The binder covers a patch of glycosyl hydrolase 108 where helices and loops present small hydrophobic side chains among polar and charged ones, including several arginines. It is a helical minibinder of 94 residues.

Target sequence: MATTDNPLIARVIDAILRAEGGYVNDPQDKGGETNYGITVAVARANGYTGPMRDLPVEVARAIYMARYITKPKFDQVLAIHAGIGAEVIDTGVNMGPHRAAEFLQRWLNGFNDTGARYPALFVDGRLGTQSLGALASFLTWRGQDGATVLLRALNGLQAARYLEITEANKTQRRFLFGWIKERVAM

Starting binder sequence: SLSKSEKALKLVLEESERFVKKIKKGKVNAMVLDDHGEVSAFAYKNANKKDRREMRKILRLIKDELKSKVPDLPKNDDLEDILNASDDDLDDDD

The predicted pose of the binder on its target:
Amino acid sequence: MATTDNPLIARVIDAILRAEGGYVNDPQDKGGETNYGITVAVARANGYTGPMRDLPVEVARAIYMARYITKPKFDQVLAIHAGIGAEVIDTGVNMGPHRAAEFLQRWLNGFNDTGARYPALFVDGRLGTQSLGALASFLTWRGQDGATVLLRALNGLQAARYLEITEANKTQRRFLFGWIKERVAM
Amino acid sequence: SLSKSEKALKLVLEESERFVKKIKKGKVNAMVLDDHGEVSAFAYKNANKKDRREMRKILRLIKDELKSKVPDLPKNDDLEDILNASDDDLDDDD
């Protein structure tokens, strides 16, 4: 089945589109016009040369799909395990796909007992065959508990990251409770 | 009538100016960084060797400014590929 037909992915992309809103052109903002949060420069980079007011939503969907789902290979994580895929996608939208991939790699290394279950991963934020293979091996090895424990672990790093952000910038501390409540699943 | 490469270099210059303003205002998050990386990669792909060298200089300065002002942002794969490719781009005379 095509990744574009996955209901979870569609809901994530629709949430991005809703959060970014429609056409905006503030002449005081040198950033220029946007539509669905897409700048002229990004639209041109993705092959759209028409008026930004008329940017088709399908073009914006494709941009966000590539950026947050297919380029980081989170669709392949989703195919291995729906829950783990959903978690890395959520972290990727909120903190960047590179960081979400790093979190996964770090935990797979950490759970690799004596290093004997799968090759140690370079923590480079780029999921390749070795990273995806390690995830599959981990889940096969640990069975039903594997996914539960890994999800808990990933949520742990996400929560720790939100805490670090607010420790570095105290004006954001008022948001921390809401971030944990709404974005860190247990 | 700008060439394809000159249009690409102009795009990097304009996008980088916009991005620096967001750095100065503390408004760079993961999505803003991803926008910058994607535009930079597109422009780099469409540039000749001379303009690619200029783009690498611009983008390296931006990376240094970003690292200085927003050290906790994750790496952006597109930007890293451009800058790491320039480190290995010595086998052809541009």

All structures and binding changes here are a computational model's predictions, not measurements. Each variant edits the parent sequence, the best binder so far.

## Variant 1

Problem: How do R18L in helix 1 and D81W in helix 4 fare?

Solution: The variant ranks far lower. Binder R18 hydrogen-bonds to the target's K30 backbone and rests against its G31, while binder D81 salt-bridges target R126. Hydrophobic replacements plausibly forfeit these polar links, though no reliable pose emerges.

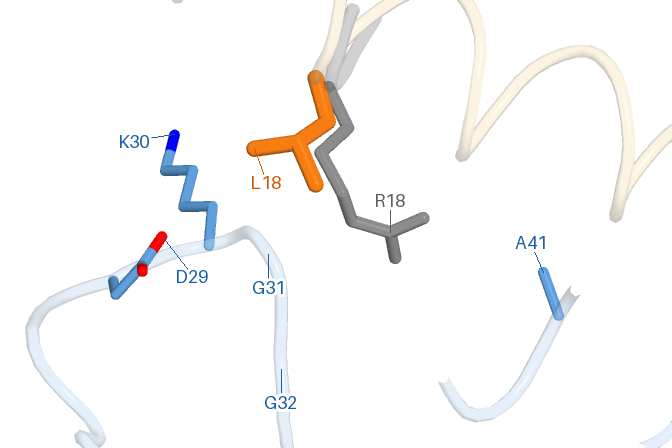
R18L overlaid on the parent pose near target K30 and G31, with the old side chain gray, the new orange and target residues blue. Throughout, dashed lines are the polar contacts of just the one model drawn; only those that persist from model to model count as bonds in the text.

## Variant 2

Problem: What follows from L11E and R18N in helix 1, with D35Y in helix 2?

Solution: Predicted binding is much weaker. Binder L11 only grazes target A41, but binder D35 touches target V42 and salt-bridges target R67. The new contacts are uncertain; tyrosine removes that charge, and asparagine may lack R18's reach.

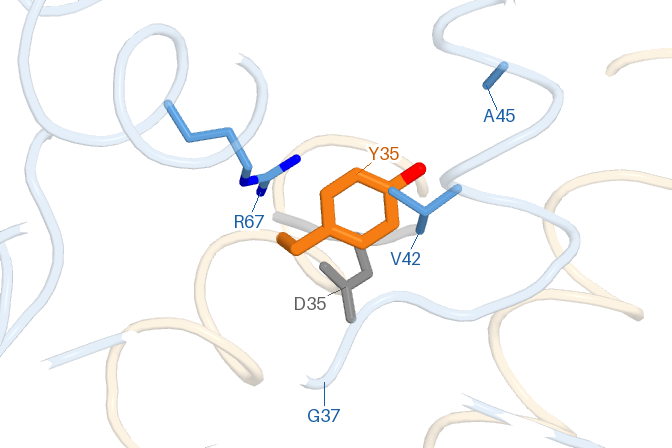
D35Y beside target V42 and R67.

## Variant 3

Problem: What do the aromatic edits M31W and V39F do in helix 2?

Solution: They come out far behind in the prediction. Binder M31 lies against target Y68, and binder V39 against target A41 and V42. The rings may not fit, although the variant cannot be placed confidently.

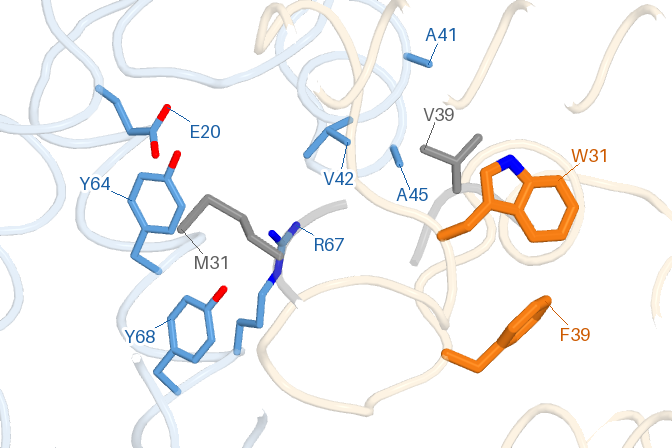
M31W and V39F overlaid on the parent pose near target Y68, A41 and V42.

## Variant 4

Problem: How do the aliphatic edits M31I and V39L compare with the parent sequence?

Solution: They rank far lower, with no dependable pose. Both preserve hydrophobicity, suggesting that this alone is insufficient near target Y68, A41 and V42.

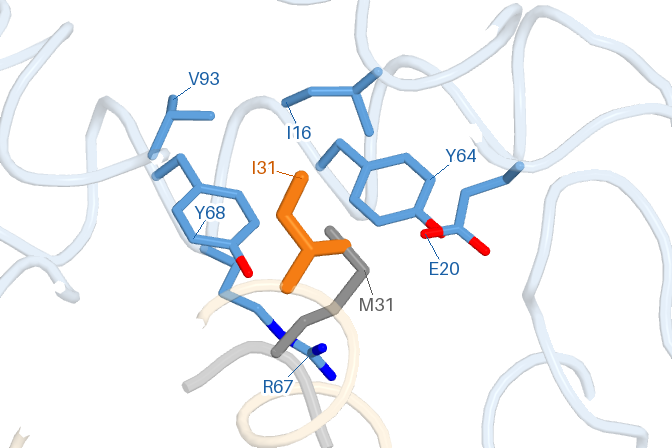
M31I near target E20 and Y68.

## Variant 5

Problem: What happens with L13K in helix 1 and N84Y in helix 4?

Solution: The variant is predicted to bind more tightly and becomes the parent sequence. Neither position contacts the target consistently, before or after, so the contacts leave this gain unexplained.

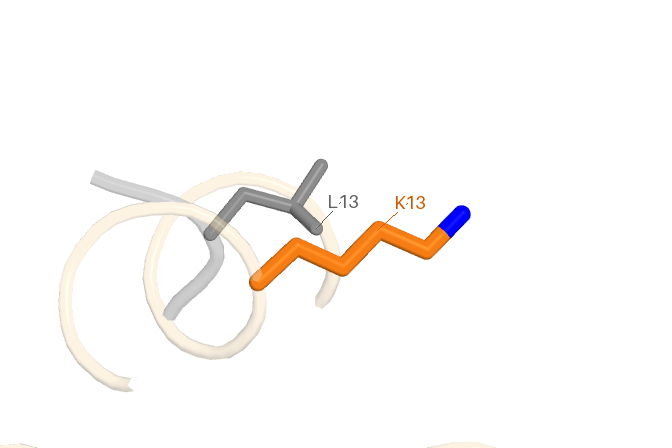
L13K, with no target residue close enough to draw.

## Variant 6

Problem: Where does M31L rank when paired with E80F in helix 4?

Solution: It ranks far lower, and its placement is unclear. Binder E80 only brushes target R126, whereas M31 sits against target Y68. Altered packing or the loss of a negative charge near arginine could each contribute.

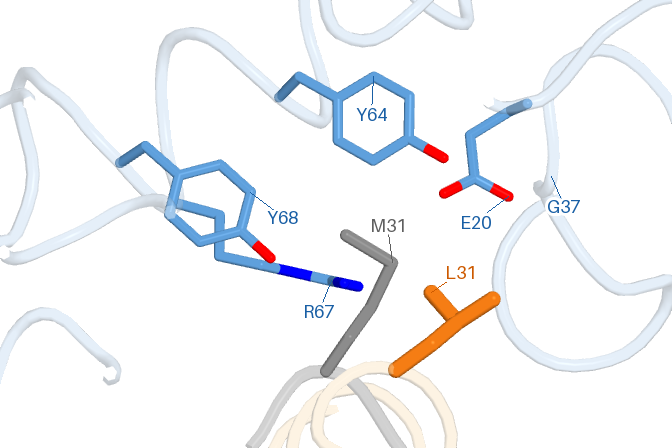
M31L overlaid on the parent pose near target R67 and Y68.

## Variant 7

Problem: What results from M31I with D77L in helix 4?

Solution: The pair falls far behind in the prediction, without a trustworthy pose. Binder D77 hydrogen-bonds to target H98 and holds target R126 through packing, a backbone hydrogen bond and a salt bridge. Leucine cannot keep the bridge, though M31I may share responsibility.

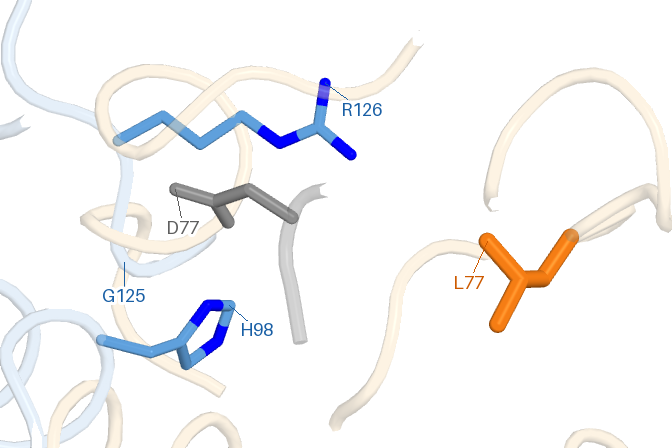
D77L overlaid on the parent pose beside target H98 and R126.

## Variant 8

Problem: How does M31L fare with D93L in the binder's tail?

Solution: Binding is predicted to be much weaker, and the pose is unresolved. Binder D93 has no lasting target contact, which points toward disturbed packing between M31 and target Y68, although the tail edit cannot be excluded.

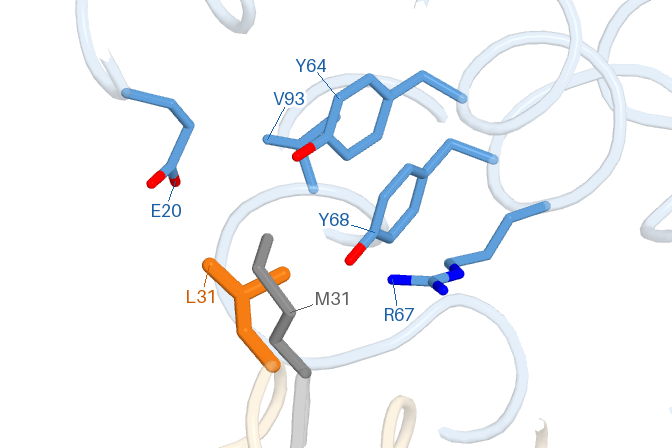
M31L near target Y64 and Y68.

## Variant 9

Problem: What is the effect of the loop edits P74N, K75T and D93V?

Solution: The variant ranks far lower. Binder P74 rests on target R99, while binder K75 lies against target H98 and hydrogen-bonds to it through its own backbone. The new geometry is uncertain, but losing proline may loosen this loop.

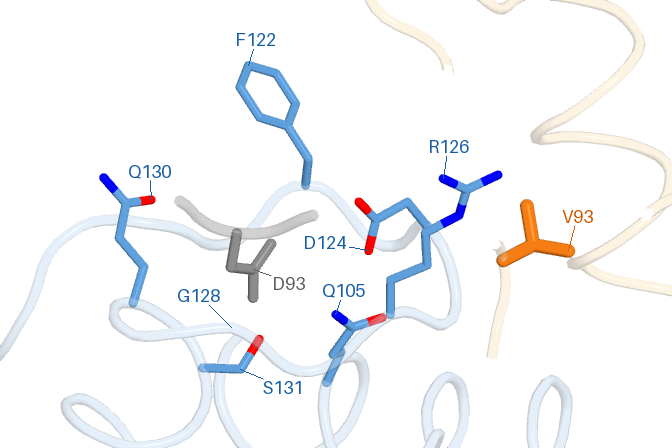
D93V overlaid on the parent pose near target D124 and R126.

## Variant 10

Problem: How do the adjacent loop edits L73E and P74Q perform?

Solution: They come out behind in the prediction. Binder L73 only skims target R99, the residue that P74 leans on. Lost proline rigidity could again matter, though there is no firm pose to support this.

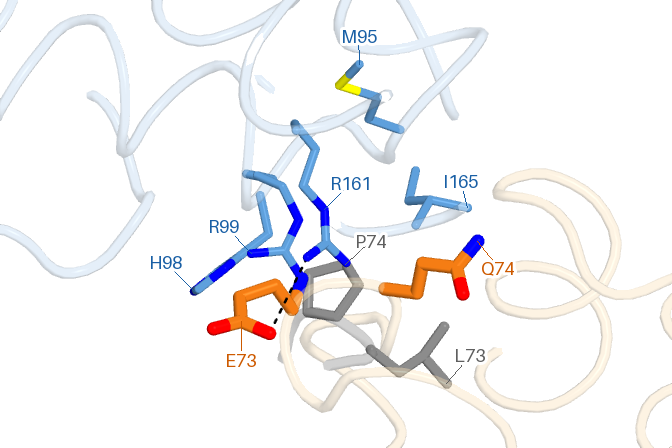
L73E and P74Q near target R99 and R161.

## Variant 11

Problem: What comes of K25N, M31K and K67I, in binder helices 1, 2 and 3?

Solution: The variant ranks far higher, and all three edits enter the parent sequence. Binder K31 trades methionine's contact with target Y68 for a hydrogen bond to the target's G37 backbone, despite the nearby positive charge of target R67. Binder positions 25 and 67 make no steady contact before or after. Lysine's long, amine-tipped chain is thus a likely contributor, but no variant isolates it.

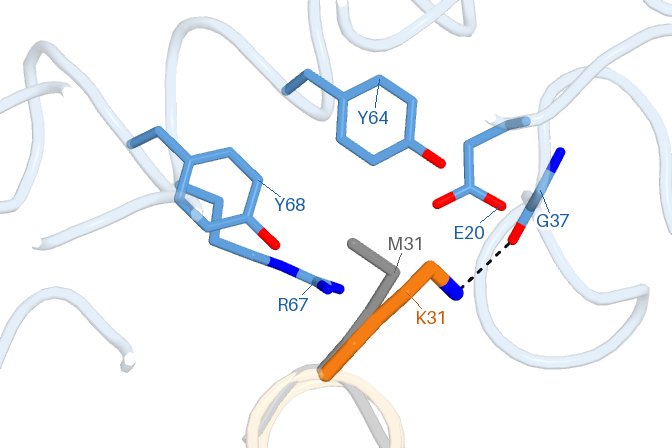
M31K among target E20, G37, R67 and Y68.

## Variant 12

Problem: How do D35E and E38Y in helix 2 affect the prediction?

Solution: The variant is predicted to bind far more weakly and has no settled pose. Binder D35 and E38 both salt-bridge target R67, and E38 hydrogen-bonds to target N46. Tyrosine removes one charge, while the longer glutamate may misplace the other.

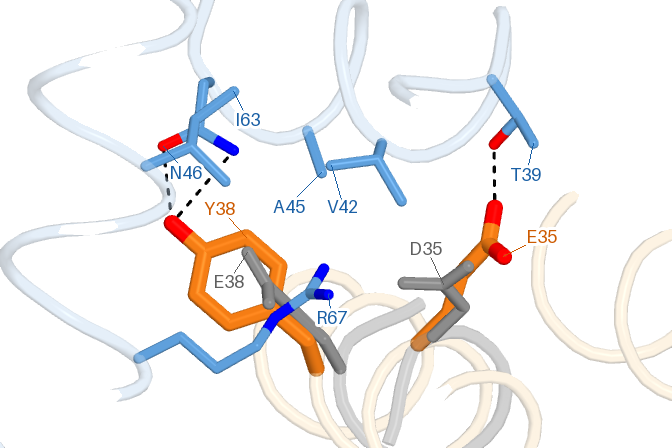
E38Y and D35E near target V42, N46 and R67.

## Variant 13

Problem: Where do D34Y, E38V and D77E leave the design?

Solution: It lands far behind in the prediction, with its contacts undetermined. In the parent sequence, binder D34 nestles against target R67. Replacing it and E38 strips negative charge from around that arginine, while lengthening D77 may disturb its links to target H98 and R126.

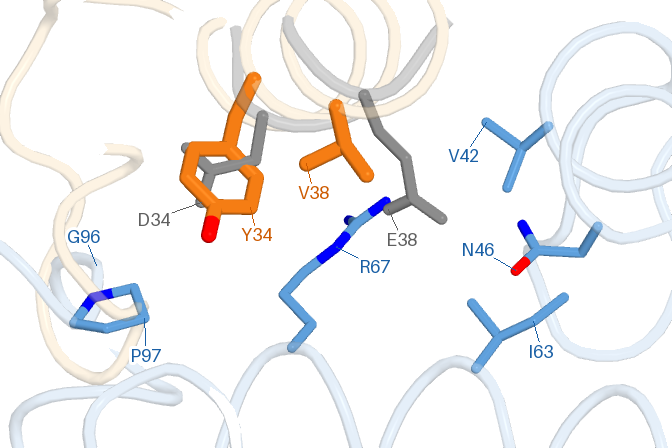
E38V and D34Y overlaid on the parent pose near target N46 and R67.

## Variant 14

Problem: What do H36Y in helix 2 and D51N in helix 3 bring?

Solution: They come out ahead in the prediction and are carried forward. Neither the old nor the new residues engage the target steadily, so the contacts offer no explanation.

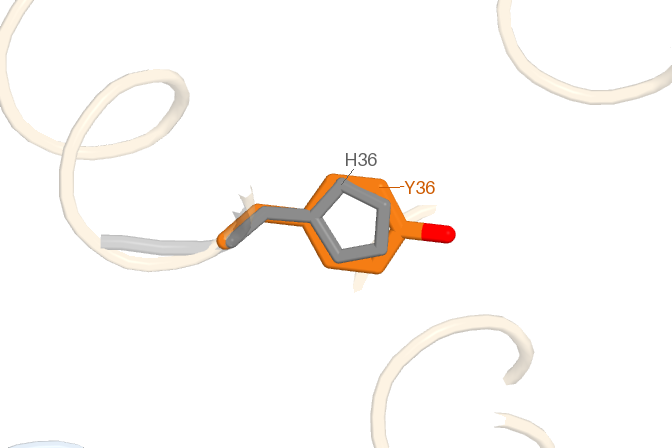
H36Y, with no target residue near enough to show.

## Variant 15

Problem: How does the binder respond to D35W and P74Y?

Solution: It ranks far lower and cannot be positioned reliably. Tryptophan cannot reproduce D35's salt bridge to target R67, and tyrosine replaces the proline against target R99. Either loss could matter.

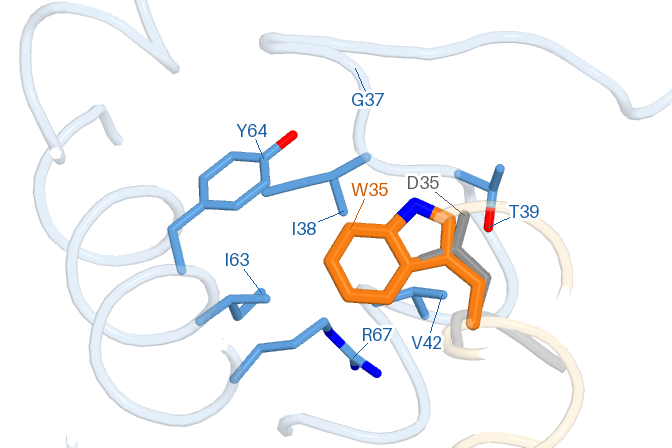
D35W near target V42 and R67.

## What the predictions favor

The best design is variant 14, carrying L13K, K25N, M31K, H36Y, D51N, K67I and N84Y. It ranks far higher than the start and has a confidently predicted interface.

Final sequence: SLSKSEKALKLVKEESERFVKKIKNGKVNAKVLDDYGEVSAFAYKNANKKNRREMRKILRLIKDELISKVPDLPKNDDLEDILYASDDDLDDDD

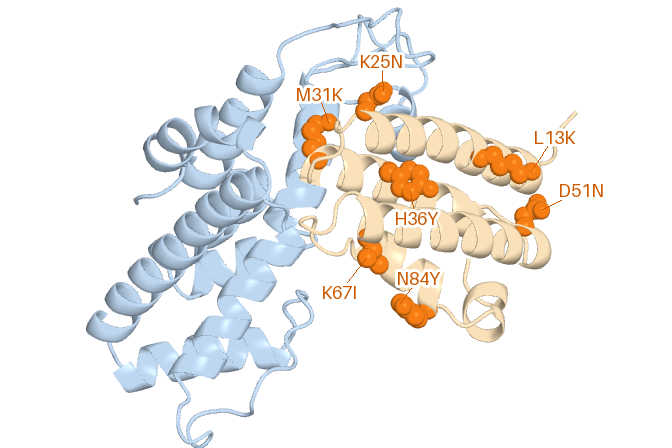
The final complex, with the target pale blue, the binder pale orange and side chains changed from the start as orange spheres.

The predictions favor acidic binder residues facing the target's positive charges: D34, D35 and E38 around R67, D72 at R161, D78 at K71, and D77 and D81 at R126. Long basic side chains appear to suit two other sites. In the final design, binder R18 reaches target D29 and the K30 backbone, while binder K31 touches target E20 and bonds to the G37 backbone. Nonpolar packing comes from binder V39 and F42 against target A41, V42 and A45, and from binder P74 against target R99.

The predictions disfavor variants that remove or lengthen the interface acids, replace binder R18 or P74, or put other hydrophobic residues at binder positions 31 and 39. Because edits always come in groups, these preferences remain inferences, and positions without steady target contact can also shift the ranking.